How do you get a small protein to settle on a surface where greasy side chains sit right beside charged ones? That was the problem posed by this target, a helix-turn-helix transcriptional regulator. Its site put a loop bearing leucines among arginines and lysines, and covering charges costs them water that a partner must somehow replace. Every structure and binding outcome I describe was predicted by computer, never measured.

Here is the target: MILSELLKSKRETKNLLLREVASMIDVDTALISKIEKGDRKPTREQIEKLAIALDIEHRQLLKLWLSEKIYEDVKGEDVAVDAIKLALKRIKTEVKN

And here is the starting minibinder, 91 residues long: MSDITLEEIKRRLEEAKKKGPEAYKDETLSIMEDLIAQLKKKFPKISDKELEPLWNIYDKVERMPAAKMKEIKKLLNQFLKAFDEVEKKNQ

In silico complex, binder last:
């Protein structure tokens, strides 16, 4: 899990306890622990607060978070790659316009 | 949520120990989290002040290098003793 590994690494580099991060973003300590293990997916609001608390560039963290959500939605599907390609094509068309 | 038994704690830790000291440390923290959640569910009016001794031991485990498994086990035993005291006080 790239997101969970990044979050744990940044917290440990800043020498912060799980409880300290939890307090900074107003959540239970168990939630931070589970997020860092990859057992729980943070909400978008939690990601935005974590980016601030851990001094992580917002766009970097958001990309990882979205990529995991997409992966979880399509993993194990025979058509996953094709479905992602179709979604990407549609997004590229809308963004360029 | 059902109460966590001592037998379940021992089984979880033995499984984690087979995976190495990092897994043992992570599982010890997870057990402590689960036990605190159990207290909060059983005693909804329990205060943060009453839980503070448990969180203080949790923090000590978190800062303990995983290689020091004997010290982590000692802290877990201290946690379990403190857990029993908090539970008794809130009956």
């Amino acid at each position: 899990m790239i997101l969970s590994e990044l979050l744990k690494s940044k917290r440990e580099t800043k020498n912060l306890l799980l409880r300290e991060v939890a307090s900074m973003i107003d959540v239970d300590t168990a939630l931070i622990s589970k997020i860092e293990k990859g057992d729980r997916k943070p909400t978008r609001e939690q990601i935005e607060k974590l980016a601030i608390a851990l001094d992580i560039e917002h766009r970097q963290l958001l990309k990882l978070w979205l990529s995991e959500k997409i992966y979880e939605d399509v993993k194990g599907e025979d058509v996953a790659v094709d479905a992602i390609k179709l979604a990407l094509k549609r997004i590229k068309t809308e963004v360029k316009n | 949520m059902s109460d966590i038994t001592l037998e379940e704690i021992k089984r979880r830790l033995e499984e984690a120990k087979k995976k190495g000291p990092e897994a043992y440390k992570d599982e010890t923290l997870s057990i402590m989290e689960d036990l605190i959640a159990q207290l909060k569910k059983k005693f909804p009016k329990i205060s943060d002040k009453e839980l503070e001794p448990l969180w203080n031991i949790y923090d000590k485990v978190e800062r303990m290098p995983a290689a020091k498994m004997k010290e982590i086990k000692k802290l877990l035993n201290q946690f379990l003793k403190a857990f029993d005291e908090v539970e008794k006080k809130n009956q």

The binder's second helix set Asp26 against the target's Lys37, and Glu33 against its Ala30 and Ser33. The third helix laid Trp55, Tyr58, Asp59, Glu62 and Arg63 across the target's Arg11, Leu17, Leu18, Arg19 and Thr29. At each step, a script made swaps in the best design so far, which I call the parent.

## Step 1: Tyr58Phe + Glu62Asp

The way I read the prediction, Tyr58Phe + Glu62Asp was a large gain for binding. Without its hydroxyl, ring 58 still lay against the target's Leu18 and Thr29 and now met Arg19 too. The shorter acid at 62 kept the salt bridge to Arg11, the packing against Leu17 and Leu18, and the hydrogen bond to the Leu18 backbone.

Elsewhere, binder Glu22 and Asp26 formed salt bridges with target Lys8, although Glu22 neared the like-charged Glu12 and Asp26 lost its backbone hydrogen bond to Lys37. Perhaps the trimmer side chains let the binder seat better, but I cannot credit either alone. Both went forward in the new parent.

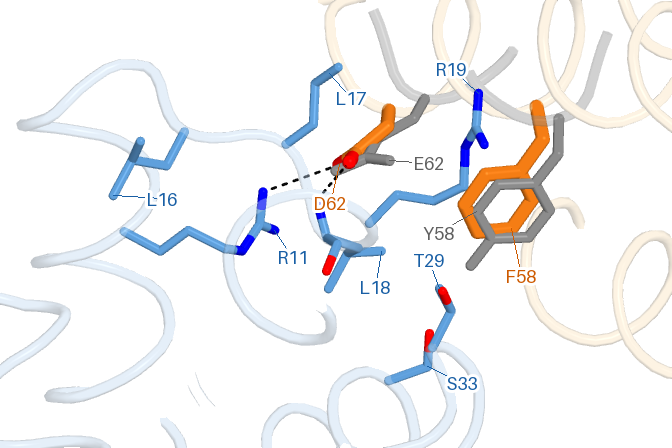
Tyr58Phe + Glu62Asp, with old side chains gray, new ones orange, and target residues including Arg11, Leu18, Arg19 and Thr29 blue. Only one of the repeated predictions is pictured each time, with dashes for its possible hydrogen bonds; the text counts only contacts that most of the models share.

## Step 2: Phe58Arg

Carrying Phe58Arg, the modelled complex appeared far less stable than the parent. Phenylalanine had rested on the target's Leu18, Arg19 and Thr29, whereas the variant could not be placed reliably. I suspect a positive charge was ill suited to a spot between a leucine and another arginine.

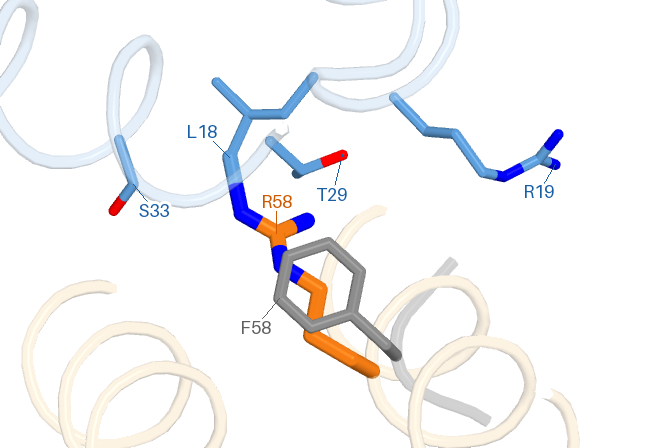
Phe58Arg beside the target's Leu18, Arg19 and Thr29.

## Step 3: Glu33His + Asp62Tyr

The Glu33His + Asp62Tyr variant, set against the parent, was a far weaker predicted binder. Glu33 had touched the target's Ala30 and Ser33, and Asp62 had paired with Arg11. No trustworthy arrangement emerged for their replacements. A bulky neutral ring in place of the small acid was a plausible cause, though the histidine may have contributed.

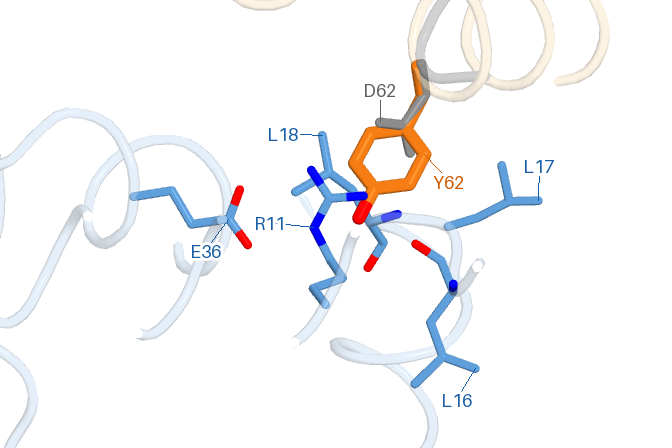
Asp62Tyr laid onto the parent's pose, near the target's Arg11, Leu17, Leu18 and Glu36.

## Step 4: Asp62Gln

With Asp62Gln, the binder was predicted to hold the target far less firmly. Glutamine preserved the packing against the target's Leu17 and Leu18 and the backbone hydrogen bond, but lost the salt bridge to Arg11. Binder Glu22 also let go of target Lys8, and fresh polar contacts to Lys37 and Arg19 did not compensate. Because this swap came alone, it suggested that the charge at 62 mattered, beyond hydrogen bonding.

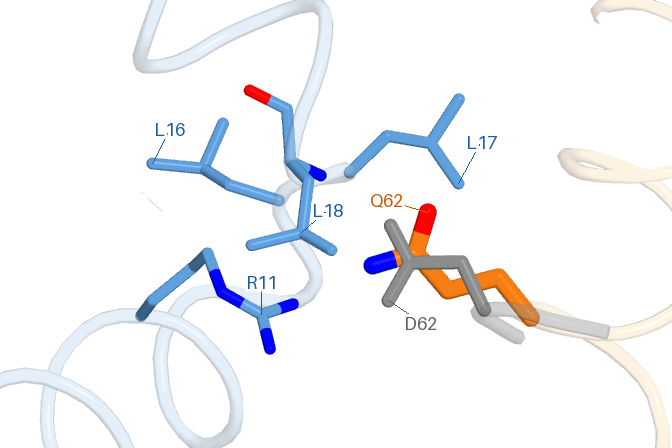
Asp62Gln beside the target's Arg11, Leu17 and Leu18.

## Step 5: Phe58Asn + Asp62Val

The Phe58Asn + Asp62Val variant's computed affinity sank far below the parent's. The ring that had covered target Leu18 became a small amide, and the acid facing Arg11 became a hydrocarbon. With no dependable structure to inspect, I could only infer that one or both no longer matched their surroundings.

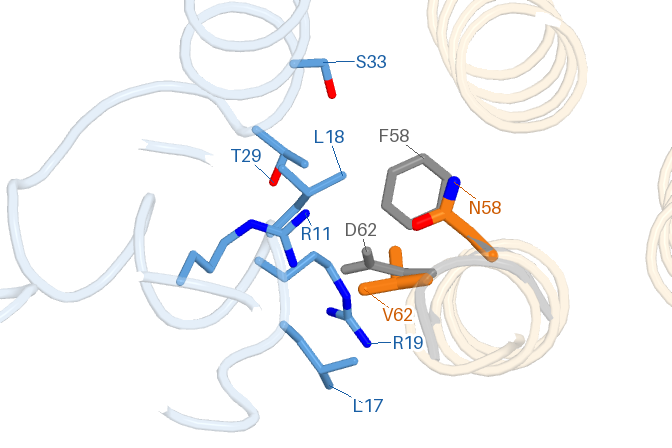
Phe58Asn + Asp62Val laid onto the parent's pose, with the target's Arg11, Leu18, Arg19 and Thr29.

## Step 6: Phe58Val + Asp62Ile

As I saw it, Phe58Val + Asp62Ile was a large loss for predicted binding. Both newcomers were hydrophobic, yet the binder's placement became uncertain. Greasiness near the target's leucines was apparently not enough: valine lacked the ring's reach, and isoleucine offered Arg11 no countercharge.

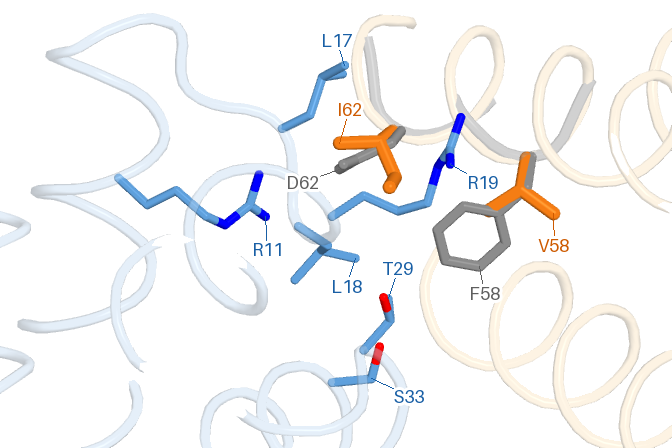
Phe58Val + Asp62Ile overlaid on the parent's pose, near the target's Arg11, Leu17, Leu18 and Thr29.

## Step 7: Glu33Leu

Carrying Glu33Leu, the computed complex appeared more stable than the parent. Glutamate had leaned on target Ala30 and hydrogen-bonded to Ser33. Leucine gave up that bond but covered Thr29 as well as Ala30, while binder Ser30 gained a hydrogen bond to target Lys37. The methyl groups of threonine and alanine likely suited a nonpolar neighbour. This became the parent, with Phe58 and Asp62 retained.

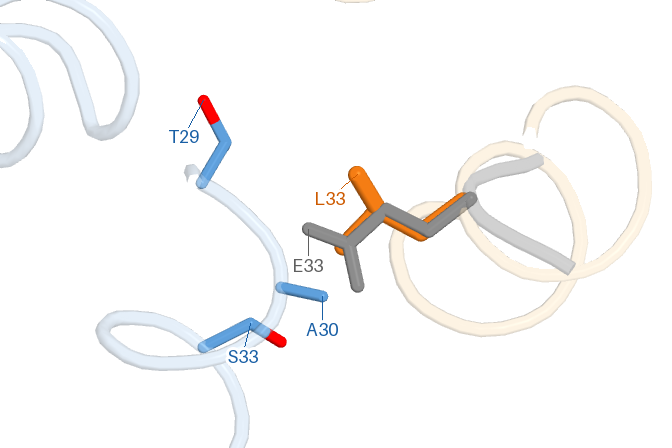
Glu33Leu beside the target's Thr29, Ala30 and Ser33.

## Step 8: Ser30Lys + Arg63Gln

Set against that parent, Ser30Lys + Arg63Gln was a weaker binder in the prediction. Binder Ser30 had hydrogen-bonded to target Lys37; the incoming lysine only grazed it and brought a like charge. Position 63 stayed against target Leu17. The contacts pointed toward position 30, although the swaps were not separated.

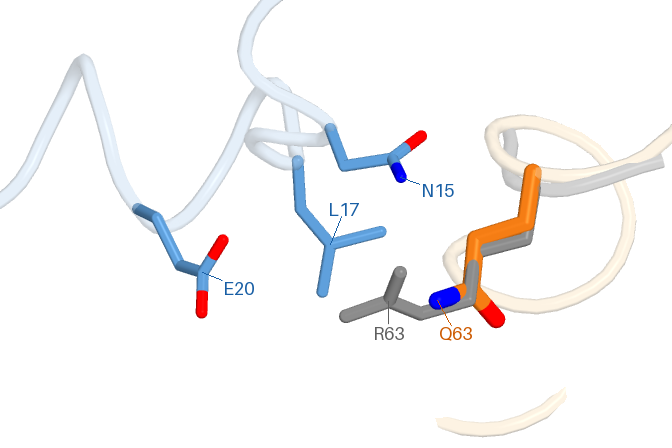
Arg63Gln beside the target's Asn15, Leu17 and Glu20.

## Step 9: Leu29Gln + Asp59Leu

With Leu29Gln + Asp59Leu, the modelled binder held the target far less firmly. Its Leu29 had only brushed target Leu18, but Asp59 had rested on Leu17 and formed a salt bridge with Arg19. The variant yielded no convincing complex. Losing that acid may have hurt, as may a polar residue disturbing the binder's own packing at 29.

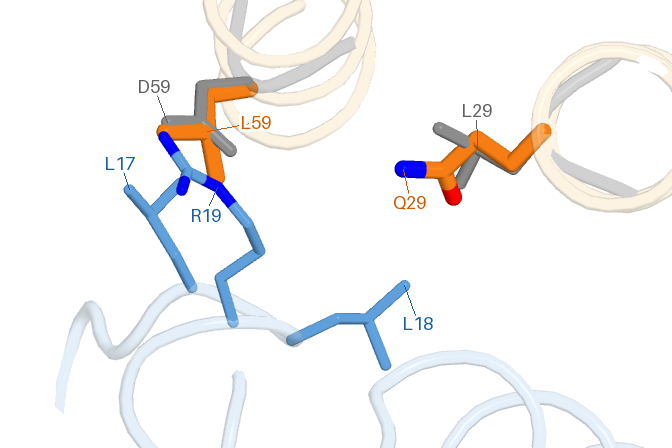
Leu29Gln + Asp59Leu laid onto the parent's pose, with the target's Leu17, Leu18 and Arg19.

## Step 10: Glu22Lys + Leu33Asn

The expected affinity of Glu22Lys + Leu33Asn fell far below the parent's. Reversing the charge at 22 broke the salt bridge to target Lys8 and left no lasting contact, even with Glu12 nearby. Asn33 still reached target Ala30 but not Thr29, and binder Ser30 lost its bond to Lys37. The second helix seemed to have loosened along its length.

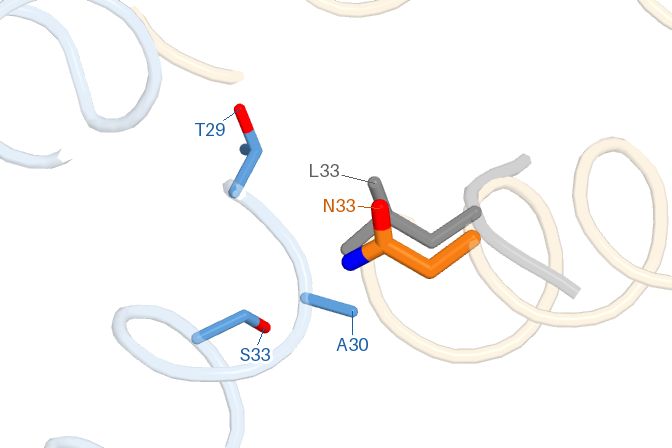
Leu33Asn beside the target's Thr29, Ala30 and Ser33.

## Step 11: Trp55Gln

To my eye, Trp55Gln was a loss for computed binding. Tryptophan had spread across the target's Arg19 and Thr29, while glutamine scarcely reached Arg19. Binder Phe58 lost its contact with that arginine too. I inferred that the broad indole supplied packing surface and perhaps held Arg19 against the neighbouring ring.

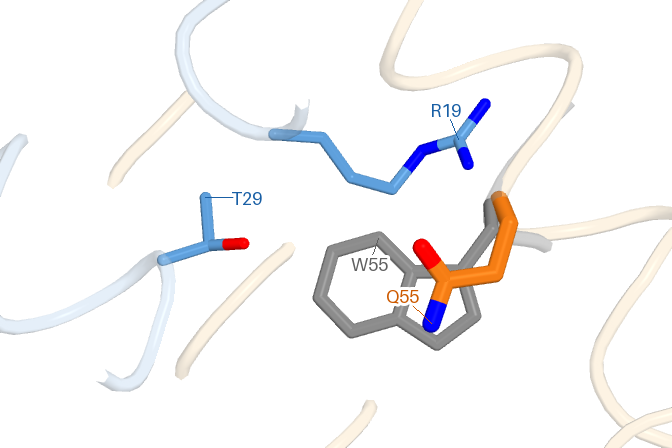
Trp55Gln beside the target's Arg19 and Thr29.

## Step 12: Leu29Tyr + Asp59Met

Carrying Leu29Tyr + Asp59Met, the predicted complex appeared far less stable than the parent. Its geometry was too uncertain to read contacts from. Methionine could not replace the charge pairing of Asp59 with target Arg19, and tyrosine may have crowded position 29. As in step 9, the two effects were entangled.

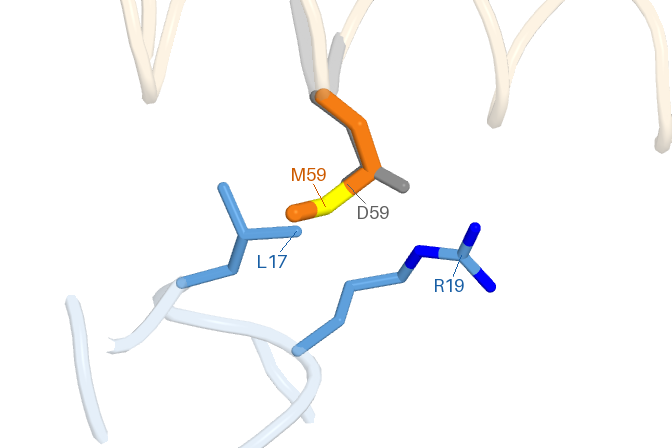
Asp59Met overlaid on the parent's pose, near the target's Leu17 and Arg19.

## Step 13: Glu27Asp + Asp62Thr

The Glu27Asp + Asp62Thr variant, compared with the parent, was computed to be a far weaker binder. Glu27 had formed a salt bridge with target Lys37, as Asp62 had with Arg11. One swap shortened an acid and the other removed one, so either pairing might have suffered, but there was no reliable pose to check.

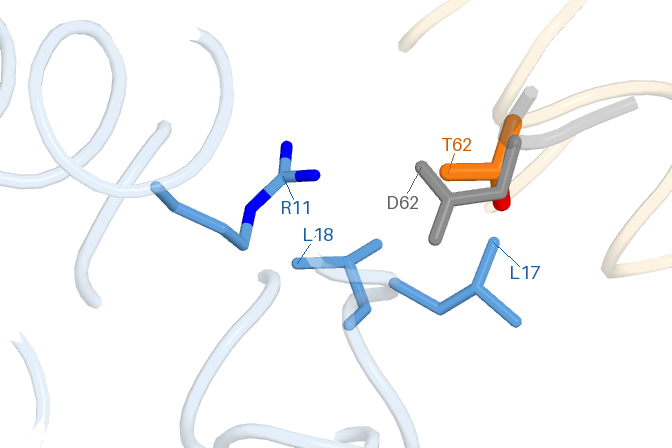
Asp62Thr beside the target's Arg11, Leu17 and Leu18.

## Step 14: Trp55Gln + Asp62Trp

With Trp55Gln + Asp62Trp, the binder's predicted hold was far less firm, and its position was unresolved. Trp55Gln alone had thinned the packing on target Arg19 and Thr29 at a more moderate cost. Putting a large indole where the acid had met Arg11 therefore probably added damage.

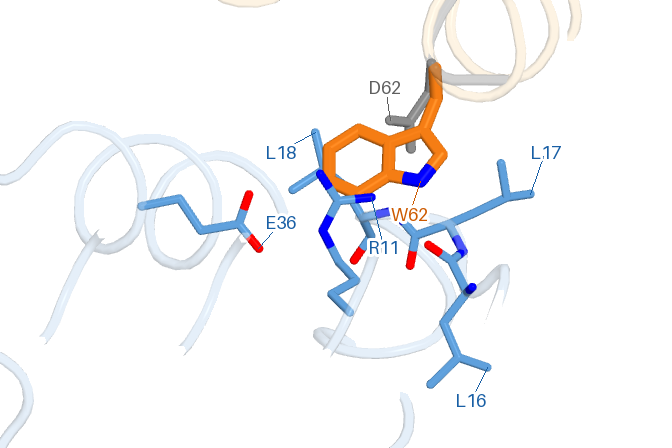
Asp62Trp laid onto the parent's pose, with the target's Arg11, Leu17, Leu18 and Glu36.

## Step 15: Leu6Lys

The Leu6Lys variant's predicted affinity stayed about level with the parent's. Position 6 lay in the binder's first helix, where neither side chain made sustained contact with the target, which presumably explained the indifference. The parent kept its leucine.

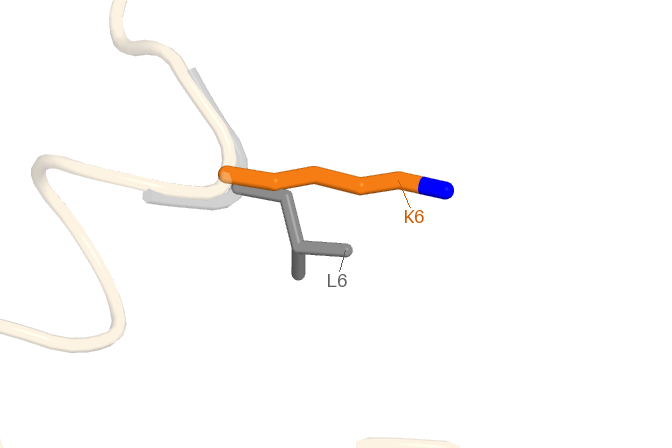
Leu6Lys, with no target residue close enough to be drawn.

## Step 16: Asp26Trp + Leu33Tyr

On my reading, Asp26Trp + Leu33Tyr was a large loss for modelled binding. Position 26 traded its salt bridge with target Lys8 for packing against Lys37, and binder Glu27 and Ser30 lost their polar links to that lysine. Tyr33 touched target Thr29 and Ala30 as leucine had, and binder Arg63 gained a hydrogen bond to Asn15. I suspected the disrupted lysine contacts, without being able to clear the tyrosine.

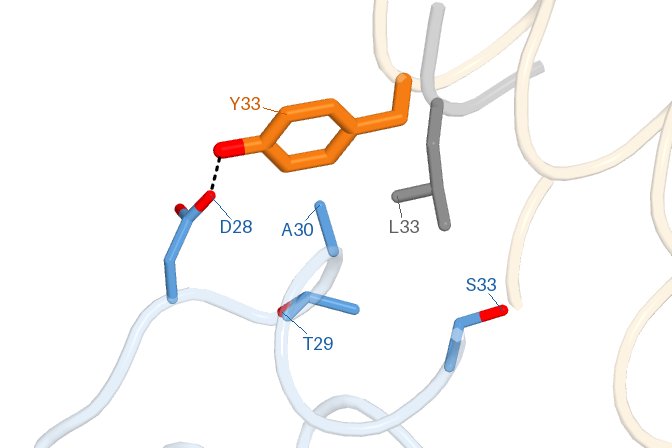
Leu33Tyr beside the target's Asp28, Thr29, Ala30 and Ser33.

## Step 17: Leu33Phe + Asp62Glu

Carrying Leu33Phe + Asp62Glu, the computed complex appeared far less stable than the parent, with no well-defined docking. The charge at 62 survived, and glutamate had reached target Arg11 in the starting design, so the earlier contacts did not explain this. Possibly the longer acid, the larger ring facing target Thr29 and Ala30, or their combination spoiled the fit.

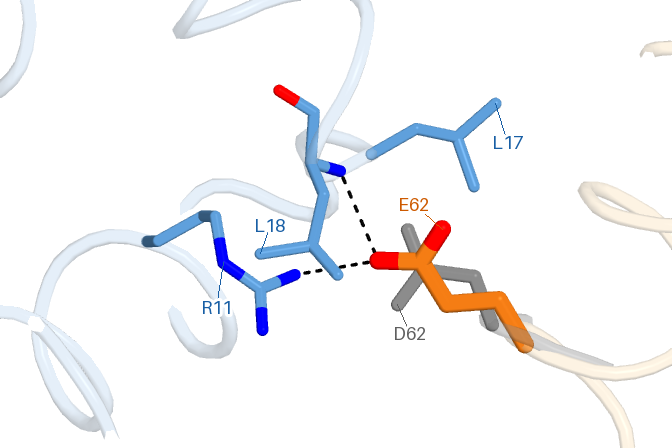
Asp62Glu beside the target's Arg11, Leu17 and Leu18.

## Step 18: Phe58Tyr + Asp59Glu

The Phe58Tyr + Asp59Glu variant, set against the parent, was a far weaker predicted binder. It added only a hydroxyl and a methylene where the binder had met the target's Leu17, Leu18 and Arg19, yet no credible binding mode remained. I took that as a hint of tight space, though tyrosine had been accommodated at the start and neither swap was isolated.

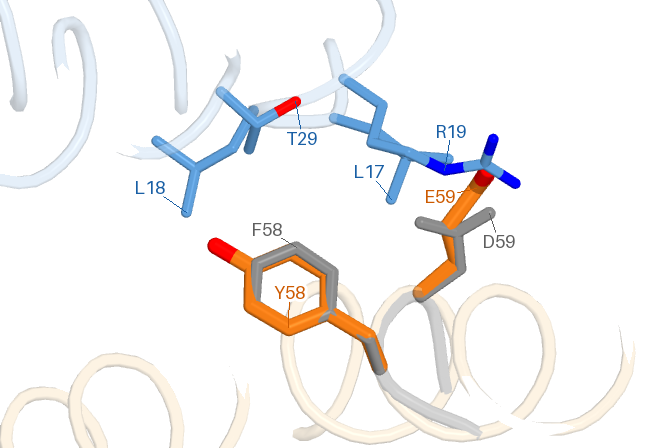
Phe58Tyr + Asp59Glu laid onto the parent's pose, with the target's Leu17, Leu18, Arg19 and Thr29.

## What the predictions favored

The best design was the parent from step 7, carrying Glu33Leu + Tyr58Phe + Glu62Asp. Its predicted binding was far better than the start's, and its interface was modelled with confidence.

Here is its sequence: MSDITLEEIKRRLEEAKKKGPEAYKDETLSIMLDLIAQLKKKFPKISDKELEPLWNIFDKVDRMPAAKMKEIKKLLNQFLKAFDEVEKKNQ

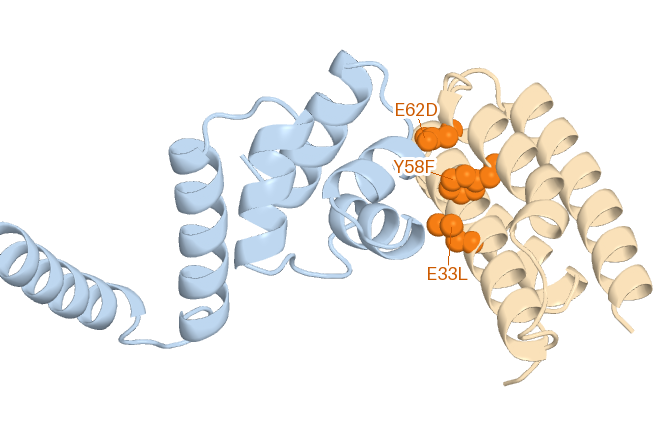
The whole final complex, target pale blue and binder pale orange, with the side chains from Glu33Leu + Tyr58Phe + Glu62Asp as orange spheres.

So what did this target want? On the binder's third helix, the predictions favored aromatic rings beside short acids. Trp55 and Phe58 covered the target's Arg19 and Thr29, with Phe58 also on Leu18, while Asp59 paired with Arg19 and Asp62 with Arg11. Single swaps supported the choices at 55, 58 and 62; the case for Asp59 rested on paired swaps.

On the second helix, they favored a medium-sized nonpolar side chain, Leu33, over the target's Thr29 and Ala30. Less directly, they favored keeping Glu22 and Asp26 facing target Lys8, and Glu27 and Ser30 facing Lys37.

They argued against removing the charge at 62, putting a positive charge at 58, or trading the ring at 55 for a smaller polar group. Extra bulk at the interface, and lysines facing the target's lysines, also fared poorly in combination. What they rewarded was close nonpolar packing, bordered by acids that met the target's positive charges.